Nanobody variants against cytochrome c oxidase assembly factor 4 homolog

The target was mitochondrial cytochrome c oxidase assembly factor 4 homolog: MSTPSPHDRSQRPGADQEEDPVDQMISRTGCGELHYAVQDCMAEHQDWRRCQGQVQTFKDCMATFQKARKEQLMKQANAPPTQSA

The starting nanobody, numbered sequentially like the target, was: EVQLVESGGGVVQPGRSLRLSCAASGFYIALLDMHWVRQAPGKGLEWIGNIDLFGTPTYNPSLKSLVTISRDDSTNTLYLQMNSLRAEDTAIYYCAISFDSEGGDIDYLHSWGKGTLVTVSS

Predicted structure:
């Protein structure tokens, strides 16, 4: 069946212990509700072309979060770059 | 239920090319950042690069001219193309995911696959 596990997502106190680690980590970005919307749409249609509105809204949220976090980290640490071996 | 399975490793001769695959299940790779990391015998983990959720790759500067990261959202598969292989490229290659765009910081990588071994030997 294509039933995802939305019941576990409504139990926030235990979600990170039983839940999808992807969902747990995305919740910490503030974009978790939009991620759930993508998952629900994809579970129902199994065709992300039909879910591109939700996908784009989620990506916009994540891009805003990631950009702000990168800028914050660069200003605090003076941009510690990824080093080669 | 989240799984990453690397494949495509094996023994190759120096100077050759090899493409590795990372098949993902339990999530959609188009929604987060996907990374490749390797560990040579007796060495620590070395970040190779990533591809962000918009499809933009970023590479370890030491490897930039030798590797290409891509993904196929319709098959939920991540790829690593390696060219001009040398003995020092012998390593176990892992794929992993991240959520908050800490590029080469392996502490932010999660859901690691079990790895696929690449041996470059003449």

All structures and effects on binding described here were computed predictions, not laboratory measurements.

Predicted affinity after L to F at position 31, in the binder's CDR1, stood below that of the starting design. Leucine had rested against the target's V38 and F58, whereas the mutant could not be placed with confidence. The rigid ring may have been too bulky for this hydrophobic patch.

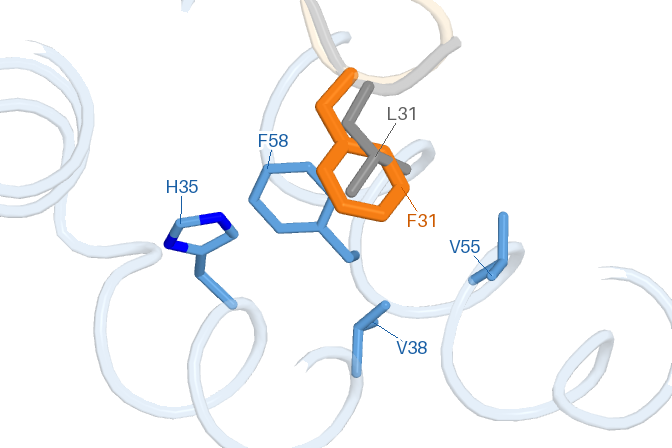
L to F at position 31 near target V38 and F58, with the old side chain gray, the new one orange and target residues blue. Here and below, any dashes link polar atoms that lie close in one sampled model; the text goes by what most predictions agree on, which may be fewer bonds.

With F to V at position 99, in CDR3, predicted binding improved. Valine kept the contacts with target M25 and I26 and the backbone hydrogen bond to Q66, while exchanging V22 for T29 and M62. The smaller, branched side chain probably fitted better between these helical residues. Although binder D100 lost its salt bridge to target R69, this mutant became the best design so far.

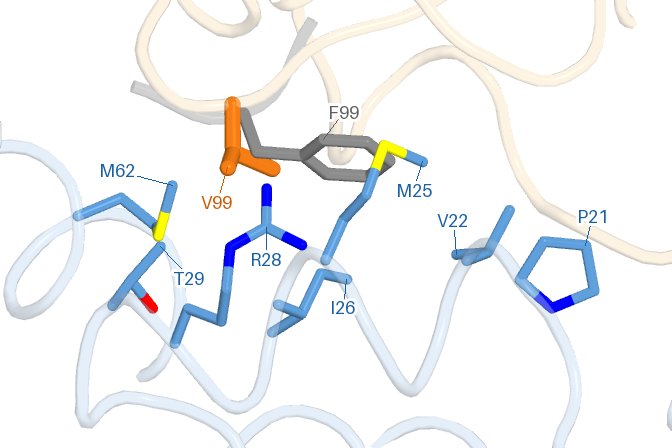
F to V at position 99, with target V22, M25, I26, T29 and M62.

Relative to that design, A to S at position 30 did not appreciably alter the modelled association. Alanine had only grazed target W48 and K59. Serine made a backbone hydrogen bond to K59, but binder E102 left target L73, perhaps offsetting any gain. Alanine was retained.

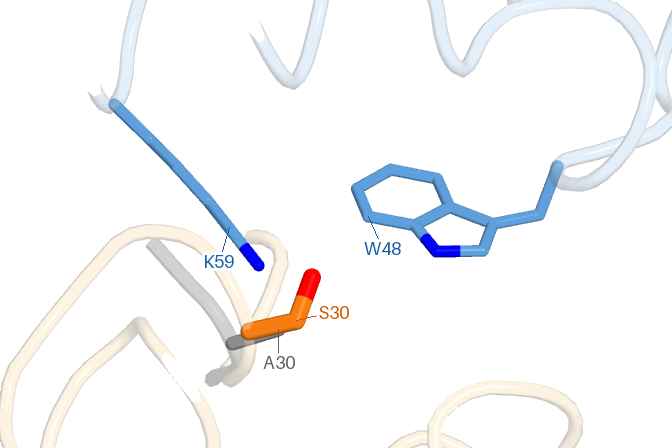
A to S at position 30, with target W48 and K59.

Predicted affinity after V to I at position 99 and E to F at position 102 rose above that of the best design so far. Isoleucine traded target I26 for F65. Where glutamate had met only target L73, phenylalanine also lay along Q66, R69 and K70, whose side-chain carbons can support a ring. The salt bridge from binder D100 to target R69 returned. Both substitutions were carried forward, though neither could be credited alone.

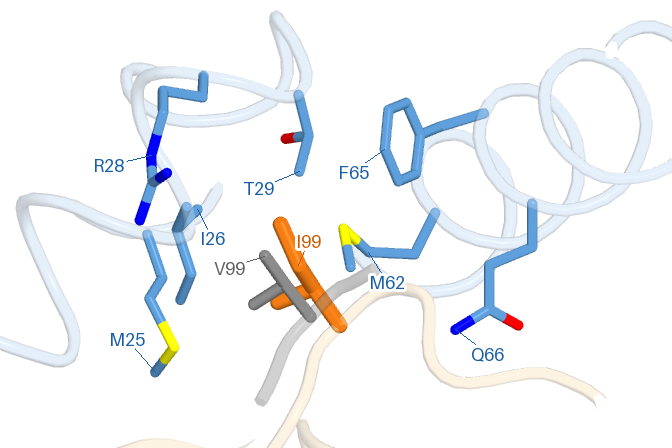
V to I at position 99, with target M25, I26, T29, M62 and F65.

With F to H at position 27 and L to W at position 32, computed binding suffered badly. Histidine gave up target V22 for hydrogen bonds to D20 and Q39, tryptophan held V22 but lost I26, and the whole binder shifted. Poorer coverage of this nonpolar surface was a plausible cause, but either substitution could have been responsible.

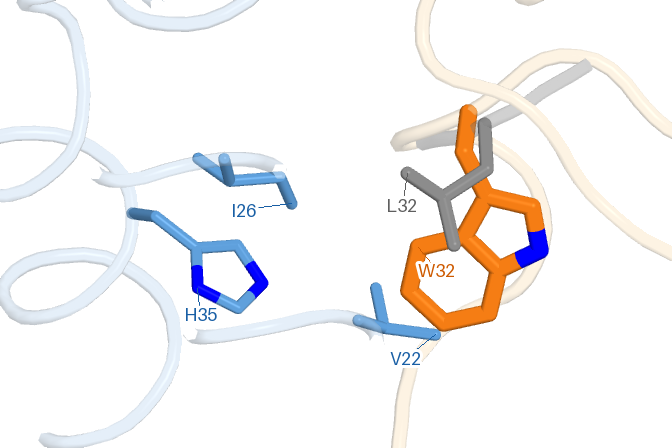
L to W at position 32, with target V22, I26 and H35.

Compared with the best design so far, L to R at position 31 greatly weakened the predicted association. Leucine had been lying against target W48 and F58, and the mutant had no reliable binding mode. Burying a long, charged side chain there was presumably costly.

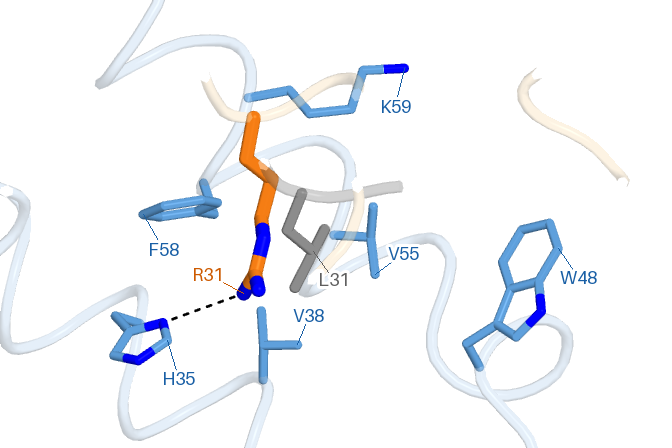
L to R at position 31, with target V38, W48, V55 and F58.

Expected affinity after F to I at position 102 stood about level with that of the best design so far. Isoleucine kept target L73 but lost Q66, R69 and K70, while binder L31 gained target V55. The ring's broader footprint therefore seemed dispensable, although F102 stayed in the design.

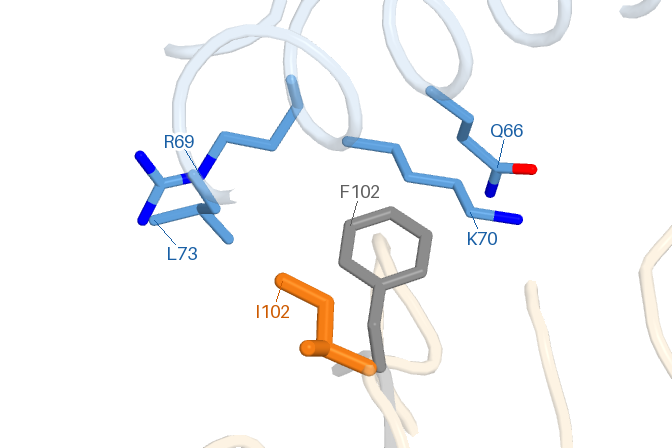
F to I at position 102, with target Q66, R69, K70 and L73.

When L to D at position 31 was paired with I to P at position 99, predicted binding deteriorated sharply. No dependable complex emerged, so the explanation rested on chemistry. Aspartate put a charge where leucine had met target W48 and F58. Proline, which lacks an amide hydrogen and restricts the backbone, may have disturbed the hydrogen bond to target Q66. The two effects could not be separated.

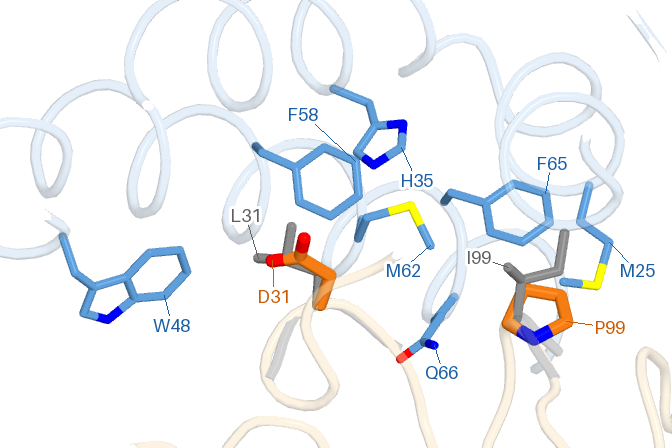
I to P at position 99 and L to D at position 31, overlaid on the earlier design's pose, with target W48, F58, M62 and Q66.

Against the best design so far, A to P at position 30 weakened the modelled association severely. Alanine by now sat against target W48, whereas proline merely brushed K59. Binder V2, F27 and Y28 also lost target P21, V22 and M42, respectively, suggesting that proline had distorted CDR1 and its surroundings.

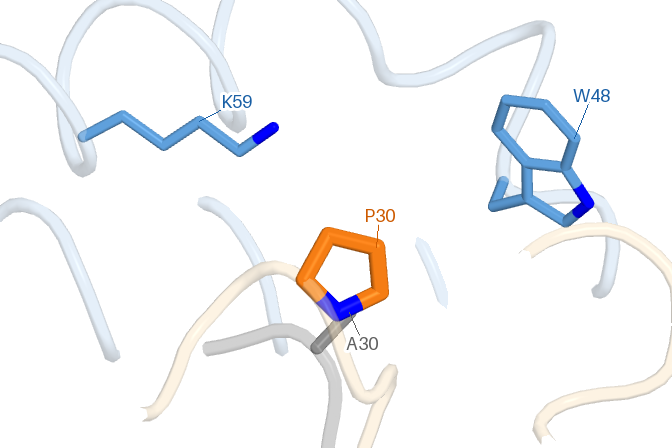
A to P at position 30, with target W48 and K59.

Predicted affinity after I to H at position 97, at the base of CDR3, fell below that of the best design so far. The side chain's contact moved from target M25 to V22, and binder D100 came away from target F65. A polar ring was probably a poor match for these aliphatic neighbours.

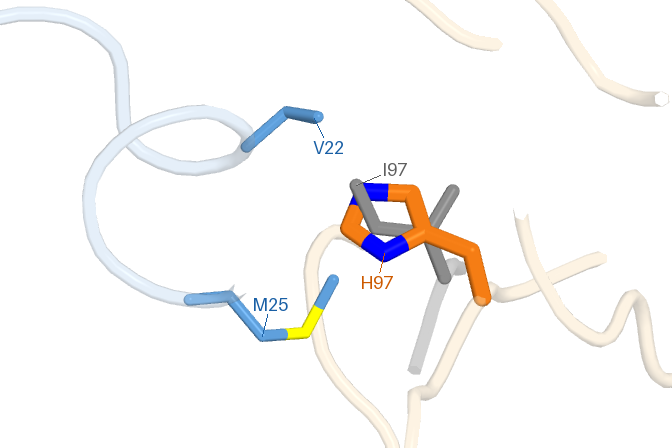
I to H at position 97, with target V22 and M25.

With I to Y at position 99, computed binding suffered. Tyrosine gained a hydrogen bond to target R28 but gave up M62, and binder F102 lost target Q66. The new polar bond apparently did not repay the loss of close hydrophobic packing.

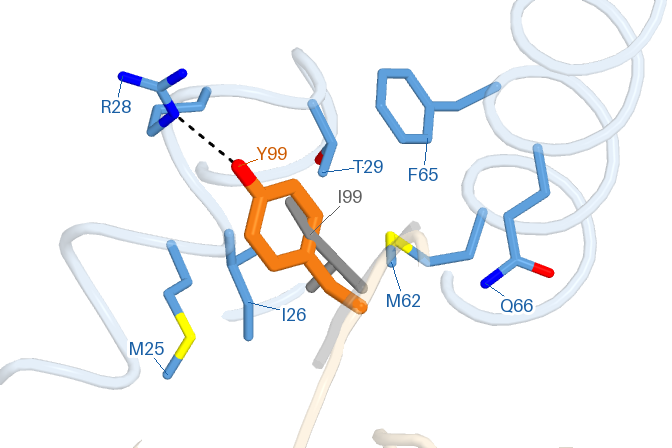
I to Y at position 99, with target M25, R28, M62 and F65.

Relative to the best design so far, L to E at position 53, in CDR2, greatly weakened the predicted association. Leucine had covered target K59 and M62 and made a backbone hydrogen bond to K59. The mutant's placement was uncertain. Despite the lysine's positive charge, this site seemed to need a nonpolar partner for its carbon chain and the adjacent methionine.

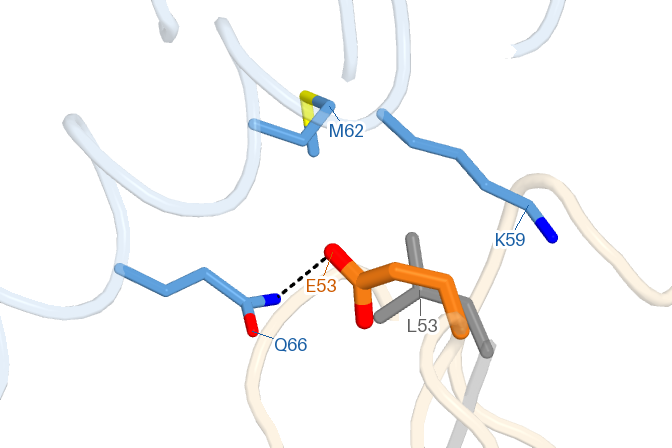
L to E at position 53, with target K59, M62 and Q66.

Modelled affinity after L to V at position 32 and S to L at position 111 remained roughly level with that of the best design so far. The shorter valine drew back from target V22 and I26, while the new leucine only skimmed P21 and V22. The effects may have been small or may have cancelled, and neither substitution was kept.

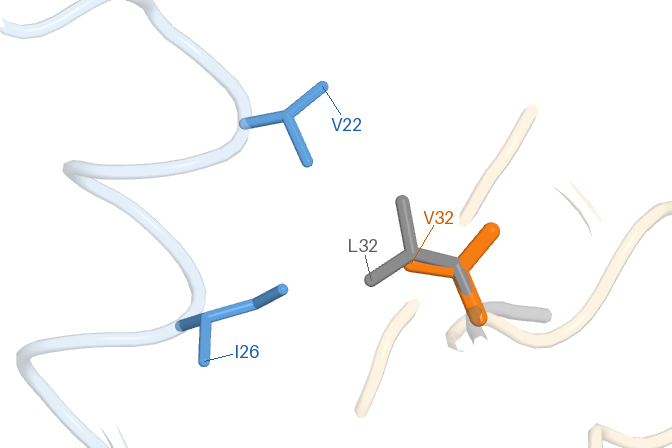
L to V at position 32, with target V22 and I26.

For I to F at position 97, predicted binding declined. Phenylalanine retained target M25 and added V22, so the contacts did not explain the loss. Taken with the histidine mutant, it hinted that ring bulk was a problem here regardless of polarity.

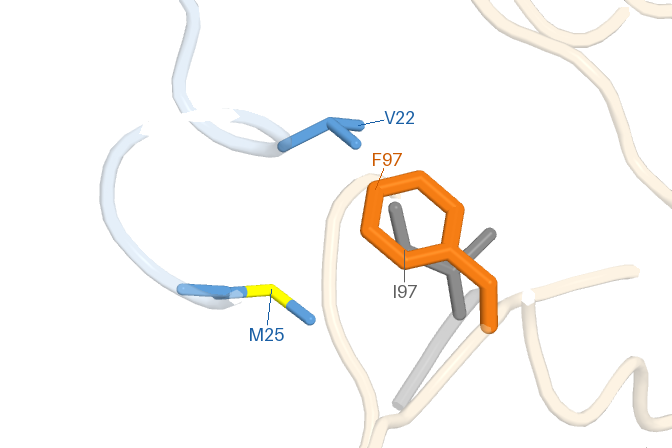
I to F at position 97, with target V22 and M25.

Compared with the best design so far, D to N at position 100 with H to Y at position 110 weakened the computed association. Neutral asparagine lost the salt bridge to target R69 and most of the contact with F65, and binder F102 left target Q66. Tyrosine met target M25 as histidine had. The missing charge was a likely cause, but it was not tested alone.

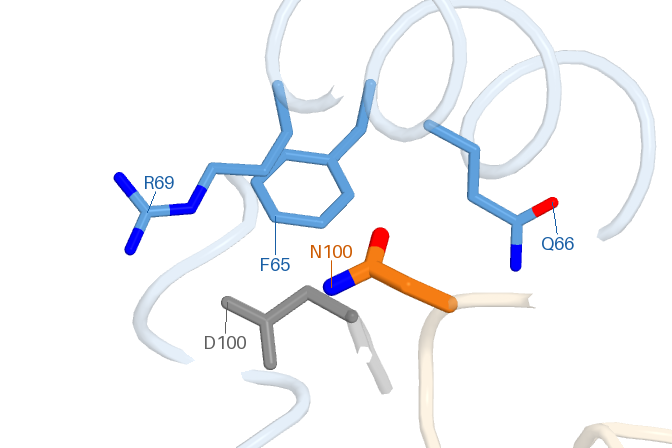
D to N at position 100, with target F65, Q66 and R69.

Predicted affinity after I to P at position 97 stood above that of the best design so far. Proline scarcely reached target M25, which isoleucine had contacted, but the binder's framework W112 now settled onto target P21 and V22, and binder I99 gained target I26. The compact residue may have let its neighbours approach more closely. Binder L32, D100 and F102 lost packing against target V22, F65 and R69, respectively, yet the substitution was carried forward.

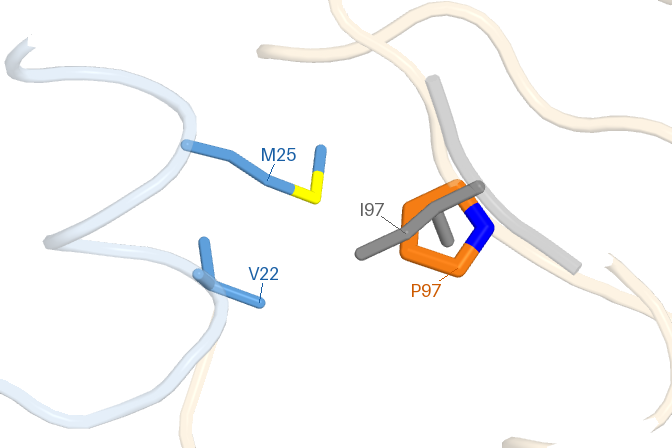
I to P at position 97, with target V22 and M25.

With I to W at position 99 in this new background, modelled binding suffered heavily. Tryptophan kept the backbone hydrogen bond to target Q66 and reached R69 but abandoned I26 and M62, while binder F102 lost target Q66. Like the other aromatics at this position, it missed M62, probably because it was too large to sit where isoleucine did.

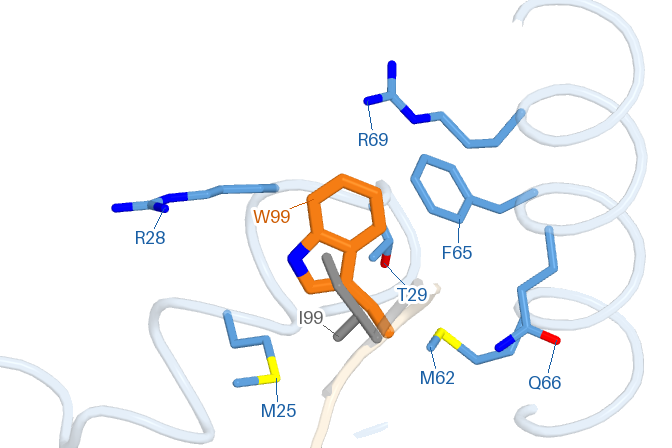
I to W at position 99, with target M25, M62, F65 and R69.

Relative to the best design so far, P to Y at position 97 greatly weakened the predicted association. Tyrosine lay against target V22 and M25, and binder L32, F102 and H110 gained contacts, but binder W112 lost target P21, V22 and M25. The ring appeared to displace a more valuable neighbour.

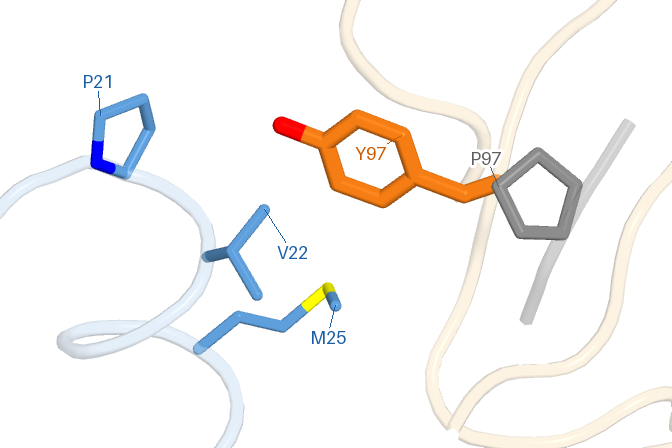
P to Y at position 97, with target P21, V22 and M25.

Expected affinity after A to L at position 30 was below that of the best design so far. Leucine still touched target W48, but binder Y28 and L31 no longer did. The larger side chain probably held the tryptophan away from the rest of CDR1.

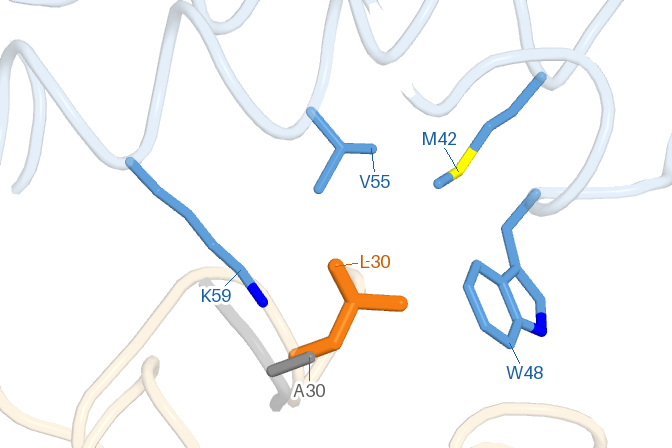
A to L at position 30, with target M42, W48, V55 and K59.

The best design overall carried I to P at position 97, F to I at position 99 and E to F at position 102. It had a confidently modelled interface and was predicted to bind far better than the start.

Its sequence was: EVQLVESGGGVVQPGRSLRLSCAASGFYIALLDMHWVRQAPGKGLEWIGNIDLFGTPTYNPSLKSLVTISRDDSTNTLYLQMNSLRAEDTAIYYCAPSIDSFGGDIDYLHSWGKGTLVTVSS

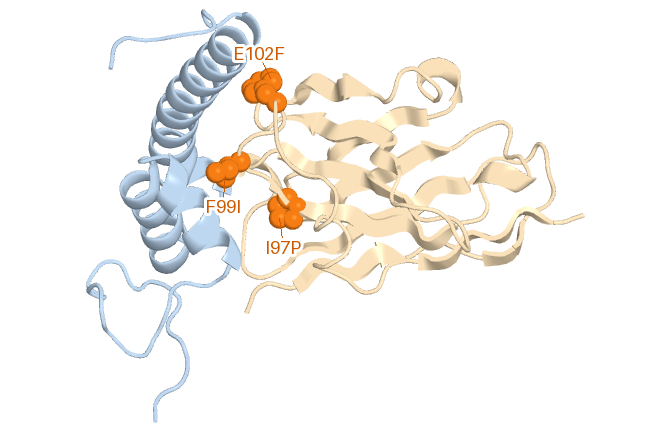
The final complex, with the target pale blue, the binder pale orange and side chains that differ from the start as orange spheres.

Taken together, the predictions favored hydrophobic side chains closely sized to the target's helical surface. Binder positions 31, 53 and 99 carried much of the interface: leucine at 31 against target V38, W48, V55 and F58, leucine at 53 against K59 and M62, and a branched aliphatic residue at 99 among M25, I26, T29, M62 and F65. They also favored small residues beside these anchors, with alanine or serine at 30 and proline at 97, which apparently left room for binder W112. Position 102 accepted phenylalanine or isoleucine, and aspartate at 100 seemed worth keeping opposite target R69.

The predictions disfavored charge at binder positions 31 and 53, aromatic rings at 31, 97 and 99, and proline or leucine at 30. An added contact or hydrogen bond was a poor guide by itself, since what a side chain did to its neighbours' packing often seemed to matter as much as what it touched.